# Designing a minibinder against a CRM domain-containing protein

The target was a protein containing a CRM domain, a small fold known for binding RNA.

Target sequence: MIQLSSKERAFLRKLAHNLEPIVRIGKDGIDENVLKSIAEVVKKRELIKVKILQNSSVEIDREMADEIARDTKSVFVDRIGKILIFFKPKTTKDAKITPEFNEFRKSRKNKR

The site combined the target's N-terminus, a lysine- and threonine-rich loop, and a largely basic helix near the C-terminus. The binder was a helical, acidic protein of 91 residues.

Starting binder sequence: QEEEEYNYEVVFDLTYDVVEEISKKYGGKPTRRLALKVLKELKKQGLDEDDFYETAEDLADEIYANGEAEEYAEEISDEEKYAMLEELEAQ

Predicted complex (target, then binder):
């Protein structure tokens, strides 16, 4: 599981700014269908927003968000109100977010 | 159907990040040579696997635990790195 620094989380949050939520958590909370949806879309899109709907009584703290990330083989980036942000690096040539993330990470470290 | 072409610069960077983390655990230094060794083994298992990071961690950890990290301690040039990545891509 990749580990994110505070600056890396901020970078990914900025890239996610204009994305629309693609998975929604309603009053039934987080079940296998929600986890499957997150896993499928984060693998394809690399960076996603998940919205906790107003009709949901689900409270998702940091530890629960990290557990969701582990169960979906992704990394929890941040929560902004009712929006959860998840990231999964993609290794294929059609990846769009992961190359930008790697360049940001390299710019803060010694040459690789 | 075309998702099978890998971005070897991205794959290398991700692998290097894992090697850096594991090297800190053992008090060692990450090198391109060690990262390329791990990447070679990763390619055998599939570079887009869901367990990519866990597999890379296990491979790097095994190299250190077996006392083999010194075989990869010497750094290589940019030219050598890209030549080895091109060779892996051609396989």
């Amino acid at each position: 599981m990749i580990q994110l620094s505070s600056k890396e989380r901020a970078f990914l949050r900025k890239l996610a700014h204009n994305l629309e939520p693609i998975v929604r958590i309603g009053k039934d909370g987080i079940d296998e269908n929600v986890l499957k949806s997150i896993a499928e879309v984060v693998k394809k899109r690399e960076l996603i927003k998940v919205k906790i709907l107003q009709n949901s009584s689900v409270e998702i703290d940091r530890e629960m968000a990290d557990e969701i990330a582990r169960d979906t083989k992704s990394v929890f980036v941040d929560r902004i109100g009712k929006i959860l942000i998840f990231f999964k690096p993609k290794t294929t040539k059609d990846a769009k977010i992961t190359p930008e993330f790697n360049e940001f990470r390299k710019s803060r470290k010694n040459k690789r | 159907q075309e998702e099978e072409e890998y971005n070897y610069e991205v794959v290398f960077d991700l692998t290097y990040d894992v090697v850096e983390e594991i090297s800190k655990k053992y008090g060692g230094k990450p090198t391109r040579r060690l990262a390329l060794k791990v990447l070679k083994e990763l390619k055998k298992q599939g570079l887009d696997e869901d367990d990519f990071y866990e597999t890379a961690e296990d491979l790097a950890d095994e190299i250190y635990a077996n006392g083999e990290a010194e075989e990869y301690a010497e750094e290589i040039s940019d030219e050598e790195k890209y030549a080895m990545l091109e060779e892996l891509e051609a396989q």

All structures here were predicted, and every outcome was inferred from them without any measurement. Each round mutated the parent, the best design up to that point. Mutations always refer to the binder.

## Round 1: p.Tyr6Trp

Tyr6, in the binder's N-terminal loop, rested against target Thr91 and Thr92. With tryptophan there, predicted affinity fell. The larger ring only grazed these residues, and binder Leu47 lost its backbone hydrogen bond to target Thr91, suggesting a poorer fit along this loop.

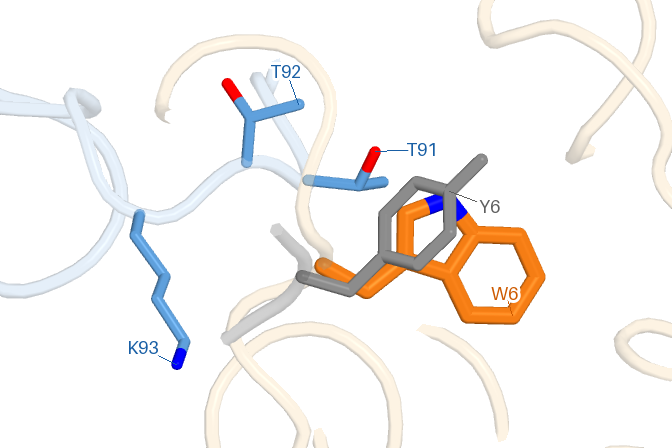
p.Tyr6Trp beside target Thr91, Thr92 and Lys93, with the old side chain gray, the new one orange and the target's residues blue. Each close-up shows one of several predicted models, with close polar atoms joined by dashes; the description keeps to bonds found in a majority of the models.

## Round 2: p.Asn7Tyr

Asn7, next along the loop, shared a backbone hydrogen bond with target Thr91 and touched target Lys93. The tyrosine variant scored below the parent. It kept both contacts and reached target Pro99, which binder Val10 no longer touched, so the ring may have merely displaced existing packing.

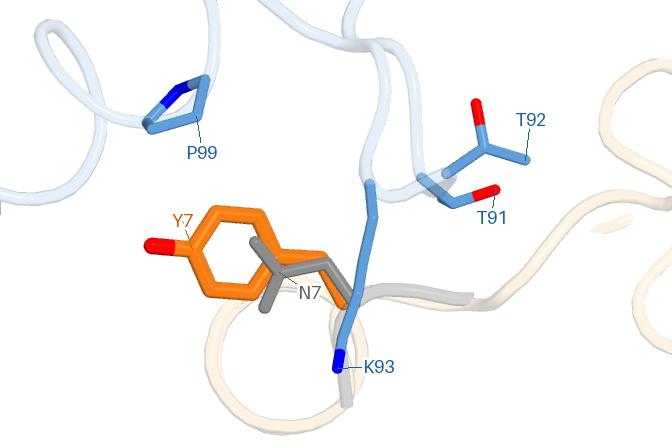
p.Asn7Tyr with target Thr91, Lys93 and Pro99.

## Round 3: p.Leu14Ile/p.Tyr53His/p.Glu57Asp

Leu14 in helix 1 lay against target Pro89. In helix 3, Tyr53 covered target Met1, Ile2 and Pro89, while Glu57 had no lasting contact. The combination was computed to be unfavorable. Ile14 hardly reached the target, and His53 hydrogen-bonded to the target's N-terminal backbone but left Pro89. Poorer coverage of that proline was a plausible cause.

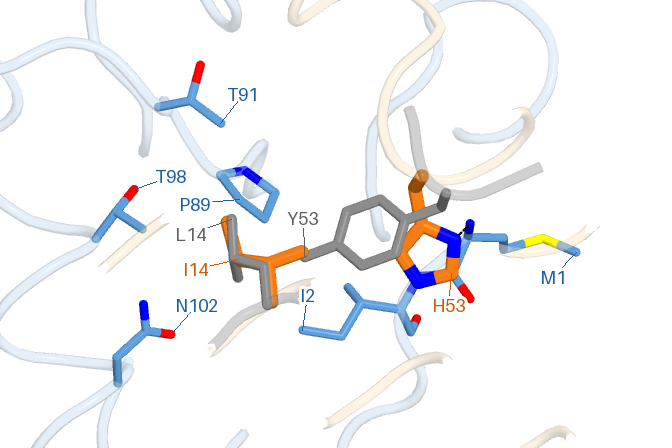
p.Tyr53His and p.Leu14Ile with target Met1, Ile2 and Pro89.

## Round 4: p.Glu5Ile

Glu5, a loop residue, lay along target Lys93, and their backbones were hydrogen-bonded. Predicted affinity decreased with isoleucine. The backbone bond survived but the packing did not, perhaps because a short, branched side chain follows a lysine less well than a flexible acidic one.

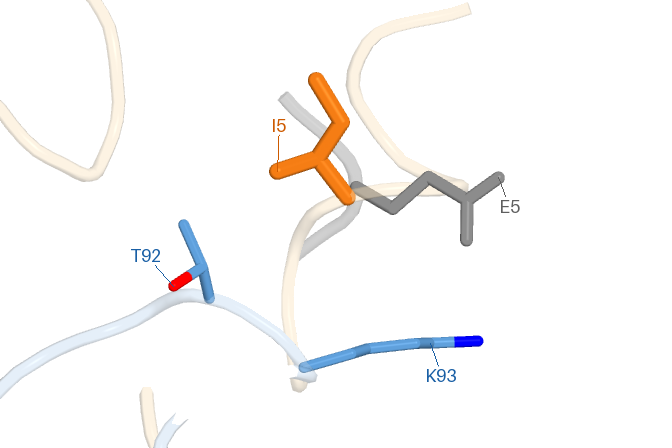
p.Glu5Ile near target Thr92 and Lys93.

## Round 5: p.Glu5Trp/p.Tyr6Trp/p.Asp51Tyr

Glu5 and Tyr6 lined target residues 91 to 93, and Asp51, in the loop before helix 3, formed a salt bridge with target Lys73. Three aromatic replacements were predicted to be very harmful. No reliable binding pose emerged, so added bulk and lost negative charge remained only possible explanations.

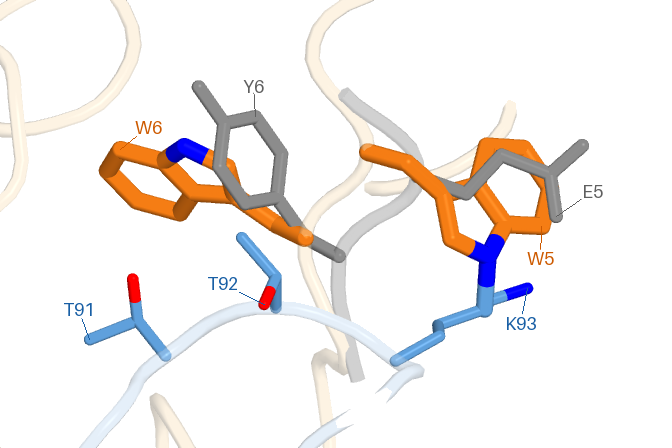
p.Glu5Trp and p.Tyr6Trp with target Thr91, Thr92 and Lys93.

## Round 6: p.Val11Met/p.Asp17Met/p.Tyr53Met

In helix 1, Val11 touched target Thr91, and Asp17 formed salt bridges with target Arg105, Lys109 and Arg112. Tyr53 sat on target Met1, Ile2 and Pro89. Predicted affinity rose sharply, and the triple mutant became the parent.

Met11 stayed on target Thr91, and Met53 on Ile2 and Pro89. Met17 exchanged the salt bridges for packing against target Ile2, Phe101 and Arg105, while binder Glu20 gained a salt bridge to that arginine. An uncharged residue at 17 may have suited this partly nonpolar patch better, although no single mutation could be credited.

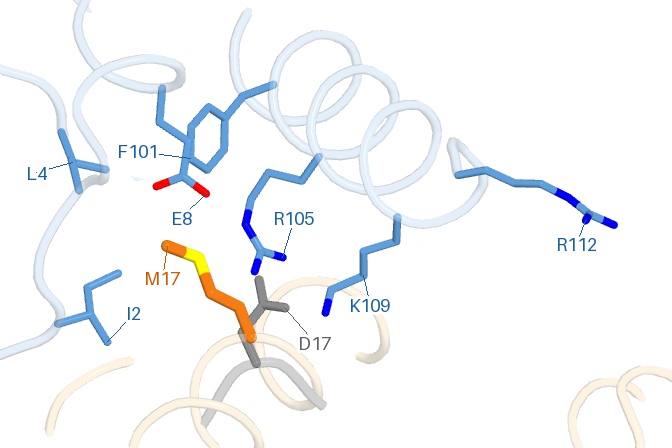
p.Asp17Met among target Ile2, Phe101, Arg105, Lys109 and Arg112.

## Round 7: p.Glu21Gln

Glu21, further along helix 1, had no persistent contact with the target. The change to glutamine was computed to be favorable and was carried forward. Gln21 settled against target Ile2 and hydrogen-bonded to the backbone of target Gln3. A neutral amide can donate a hydrogen bond and is easier to bury than a carboxylate, which probably explained the gain.

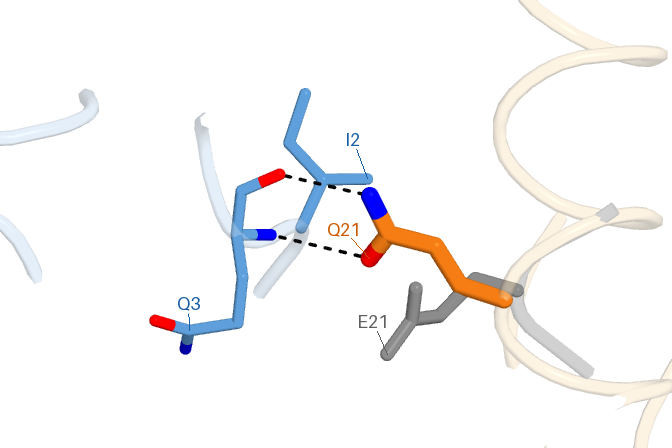
p.Glu21Gln beside target Ile2 and Gln3.

## Round 8: p.Gln21Phe

Gln21 contacted target Ile2 and the Gln3 backbone. With phenylalanine, the design scored far below the parent. Its placement on the target was uncertain, but a bulky ring unable to make the amide's hydrogen bond was a likely mismatch.

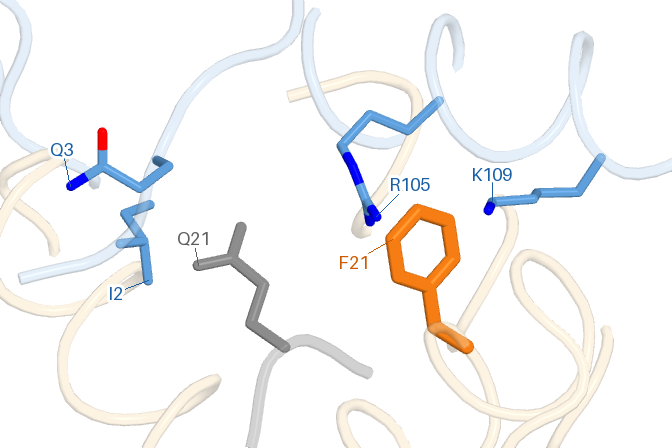
p.Gln21Phe, laid onto the parent's pose, with target Ile2 and Gln3.

## Round 9: p.Val10Trp/p.Glu49Lys/p.Glu89Tyr

Val10 in helix 1 touched target Pro99. Glu49, in the loop before helix 3, lay against target Lys43 and Lys90 and hydrogen-bonded to Thr91. Glu89 in helix 5 only brushed target Lys93. Predicted affinity fell steeply.

Trp10 spread onto target Lys93 and Ala95, while binder Glu5 and Asn7 lost their packing on that lysine. Lys49 held no contact, and Tyr89 stayed marginal. Either crowding at 10 or charge repulsion at 49 could have contributed.

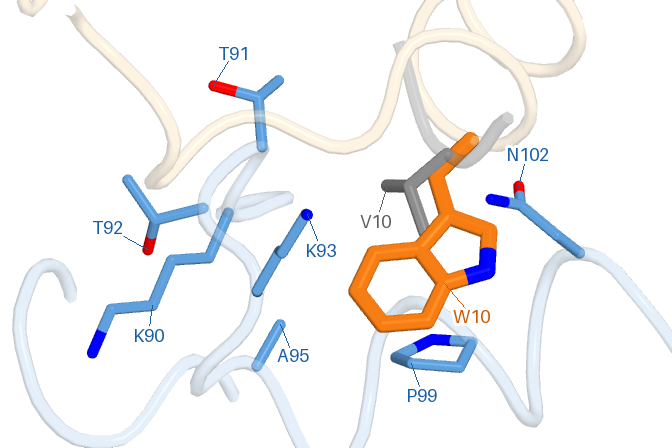
p.Val10Trp with target Lys93, Ala95 and Pro99.

## Round 10: p.Asp13Leu/p.Leu14Val/p.Met53Trp

Asp13 in helix 1 touched target Asn102 and paired with Lys106, though it lay near the like-charged Glu103. Leu14 contacted target Pro89 and Thr98, and Met53 target Ile2 and Pro89. The set was predicted to be strongly harmful.

Leu13 and Trp53 found new packing, but the Lys106 salt bridge vanished, Val14 left target Thr98, and binder Gln21 lost its hydrogen bond. The added nonpolar contact apparently did not repay these losses.

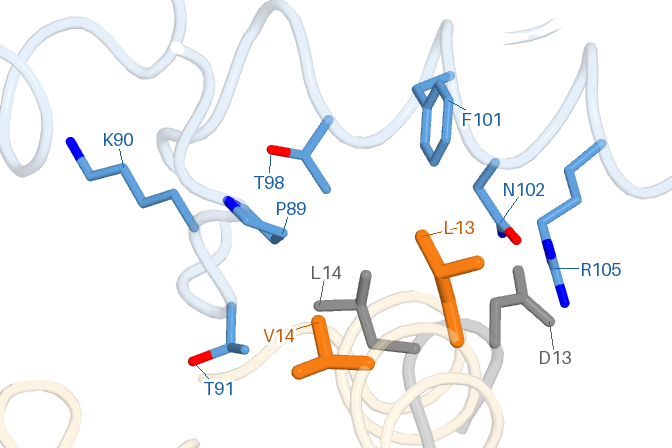
p.Asp13Leu and p.Leu14Val with target Pro89, Thr98, Phe101, Asn102 and Arg105.

## Round 11: p.Met11His

Met11 leaned on target Thr91. Histidine caused a large decrease in predicted affinity. It kept that contact and even added a hydrogen bond, while binder Glu49 slipped off target Lys90. The contacts did little to explain so large a drop, though the position may prefer nonpolar residues such as valine and methionine.

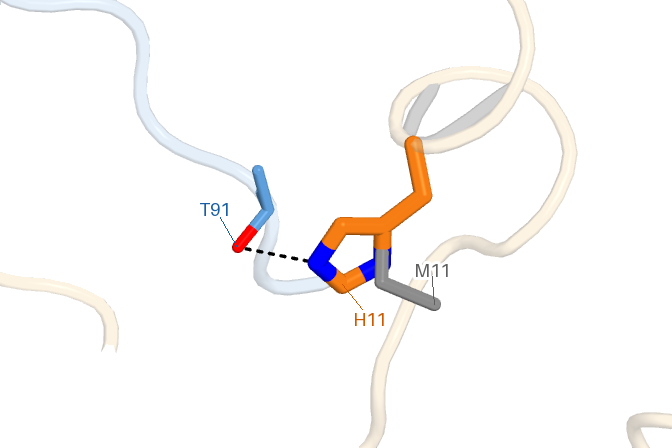
p.Met11His against target Thr91.

## Round 12: p.Glu20His/p.Glu49Gln/p.Phe52Gln

Glu20 in helix 1 formed salt bridges with target Arg105 and Lys109. Glu49 touched target Lys43, Lys90 and Thr91, and Phe52 in helix 3 also met Thr91. This variant scored far below the parent. Both glutamines hydrogen-bonded to target Thr91, but Gln49 left the lysines and His20 disengaged. Removing acids from a basic surface probably contributed.

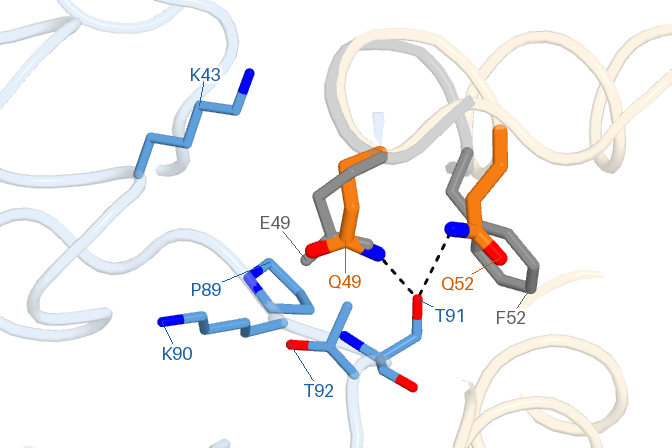
p.Glu49Gln and p.Phe52Gln with target Lys43, Lys90, Thr91 and Thr92.

## Round 13: p.Glu3Met

Glu3, near the binder's N-terminus, scarcely touched target Thr92. Methionine was predicted to be harmless but no improvement, so the parent stayed. Met3 made no lasting contact, consistent with a position outside the interface.

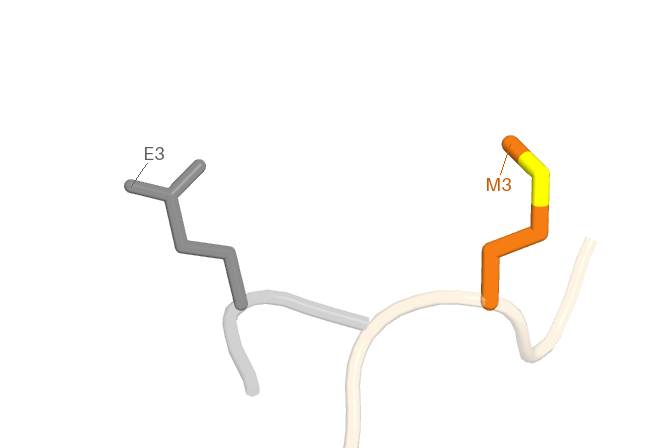
p.Glu3Met, with the parent laid onto the new pose and no target residue near enough to draw.

## Round 14: p.Met17Asn/p.Glu49Asp/p.Glu62Ala

Met17 lay on target Ile2, Phe101 and Arg105, Glu49 engaged target Lys43, Lys90 and Thr91, and Glu62 in helix 3 had no stable contact. Predicted affinity was essentially unchanged, and the parent was retained.

Asn17 still touched target Ile2 and Arg105, Asp49 preserved both its charge and the hydrogen bonds to target Thr91, and Ala62 stayed clear. This suggested that neither methionine at 17 nor the longer acid at 49 was essential.

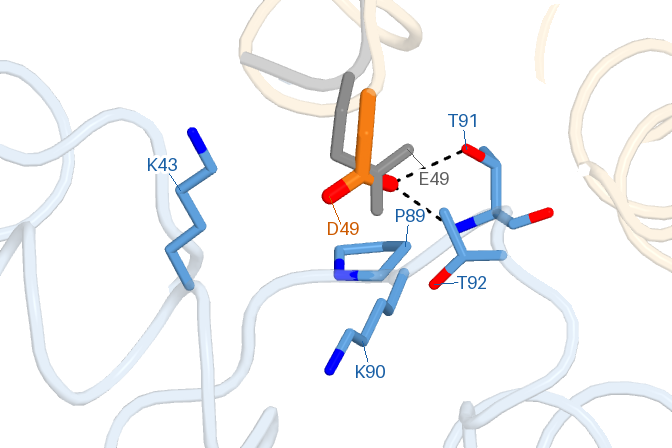
p.Glu49Asp with target Lys43, Lys90, Thr91 and Thr92.

## Round 15: p.Glu5Ala/p.Leu14Asp/p.Val18Ile

Glu5 ran along target Lys93, Leu14 sat on target Pro89 and Thr98, and Val18 in helix 1 skimmed target Ile2. Together the mutations were computed to be highly unfavorable, and no dependable pose was found. Burying a charge against the proline was one possible cause.

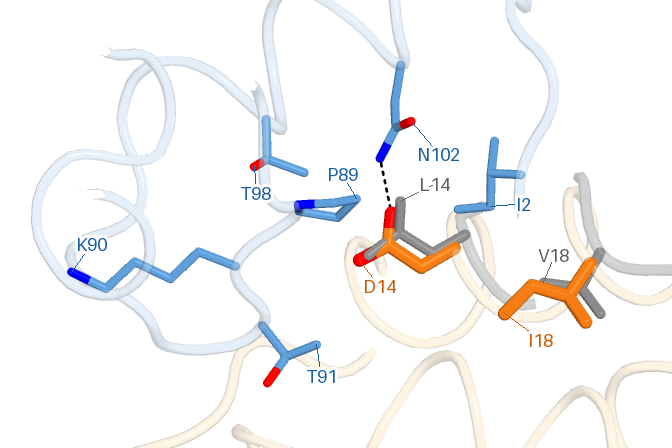
p.Leu14Asp and p.Val18Ile with target Ile2, Pro89 and Thr98.

## Round 16: p.Glu2His/p.Phe52Leu/p.Glu57Asp

Glu2, at the binder's N-terminal end, made no regular contact. Phe52 touched target Thr91, and Glu57 now hydrogen-bonded to the backbone of target Met1 and Ile2. Predicted affinity decreased greatly. The complex could not be modelled with confidence, but the smaller side chains at 52 and 57 may have fallen short of their partners.

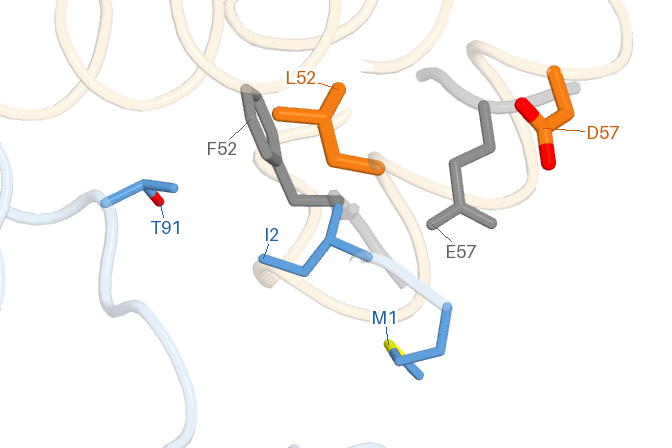
p.Glu57Asp and p.Phe52Leu, laid onto the parent's pose, with target Met1, Ile2 and Thr91.

## Round 17: p.Leu14His

Leu14 bridged target Pro89 and Thr98. Histidine alone was predicted to be very harmful, leaving no trustworthy pose. A rigid, polar ring presumably fitted poorly where an aliphatic side chain had been.

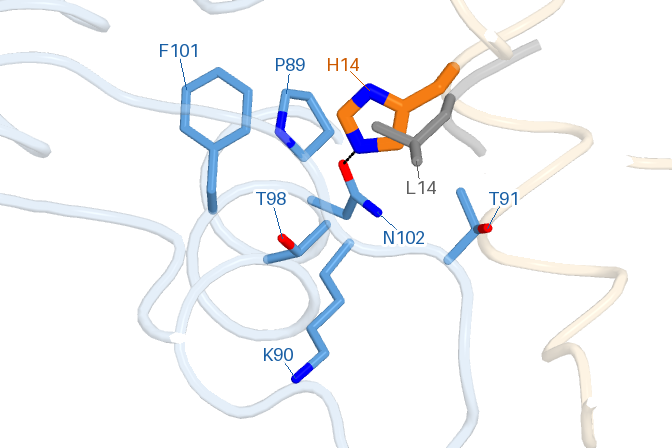
p.Leu14His among target Pro89, Thr98, Phe101 and Asn102.

## Round 18: p.Leu14Tyr

The same leucine, on target Pro89 and Thr98, was changed to tyrosine. Predicted affinity fell a long way. Tyr14 additionally reached target Ile2, Phe101 and Asn102, but binder Met17 lost target Phe101 and binder Glu57 lost its packing on target Met1. The ring probably crowded its neighbors.

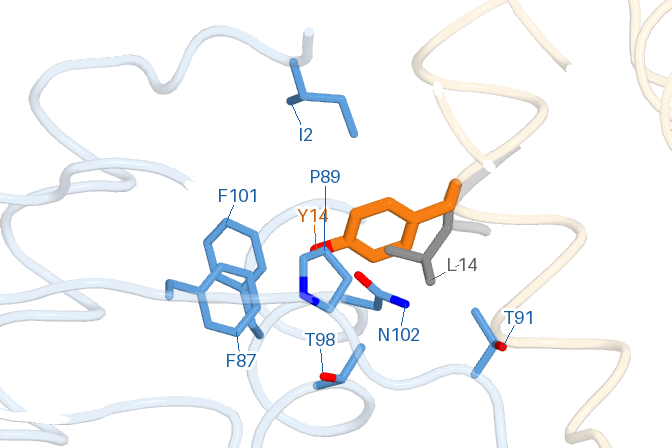
p.Leu14Tyr with target Ile2, Pro89, Thr98, Phe101 and Asn102.

## What this target wants from a binder

The best design came from round 7 and carried p.Val11Met/p.Asp17Met/p.Glu21Gln/p.Tyr53Met. Its interface was confidently modelled, and its predicted affinity was far above that of the starting design.

Final binder sequence: QEEEEYNYEVMFDLTYMVVEQISKKYGGKPTRRLALKVLKELKKQGLDEDDFMETAEDLADEIYANGEAEEYAEEISDEEKYAMLEELEAQ

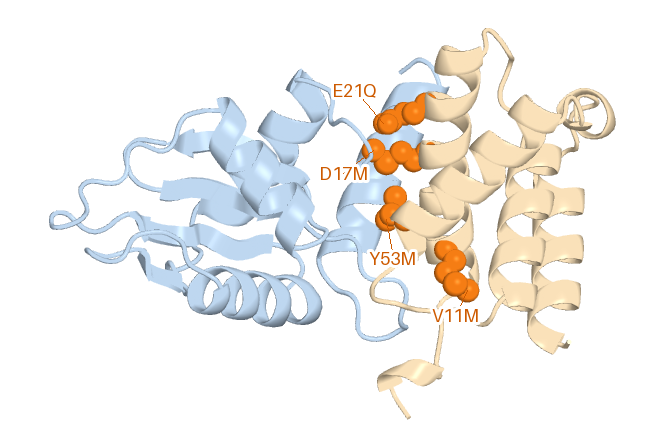
The final complex, with the target pale blue, the binder pale orange and side chains differing from the start as orange spheres.

At the center, the predictions favored nonpolar side chains of moderate size: Leu14 on target Pro89 and Thr98, Met11 on target Thr91, and Met53 on target Ile2 and Pro89. Position 17 appeared to suit an uncharged residue reaching target Ile2, and position 21 an amide bonding to the target's Gln3 backbone. Binder Glu5, Tyr6 and Asn7 were best left lining target residues 91 to 93.

Around this center, the predictions favored keeping acids: Asp13 and Glu20 facing the target's basic helix, Glu or Asp at 49 beside target Lys90 and Thr91, and Glu57 at the target's N-terminus. That evidence came from combined mutations and was less certain.

The predictions argued against new aromatic rings at binder positions 6, 7, 11, 14 and 21, and every design that replaced Leu14 fared worse. Extra contacts were not enough on their own, especially when they displaced existing ones.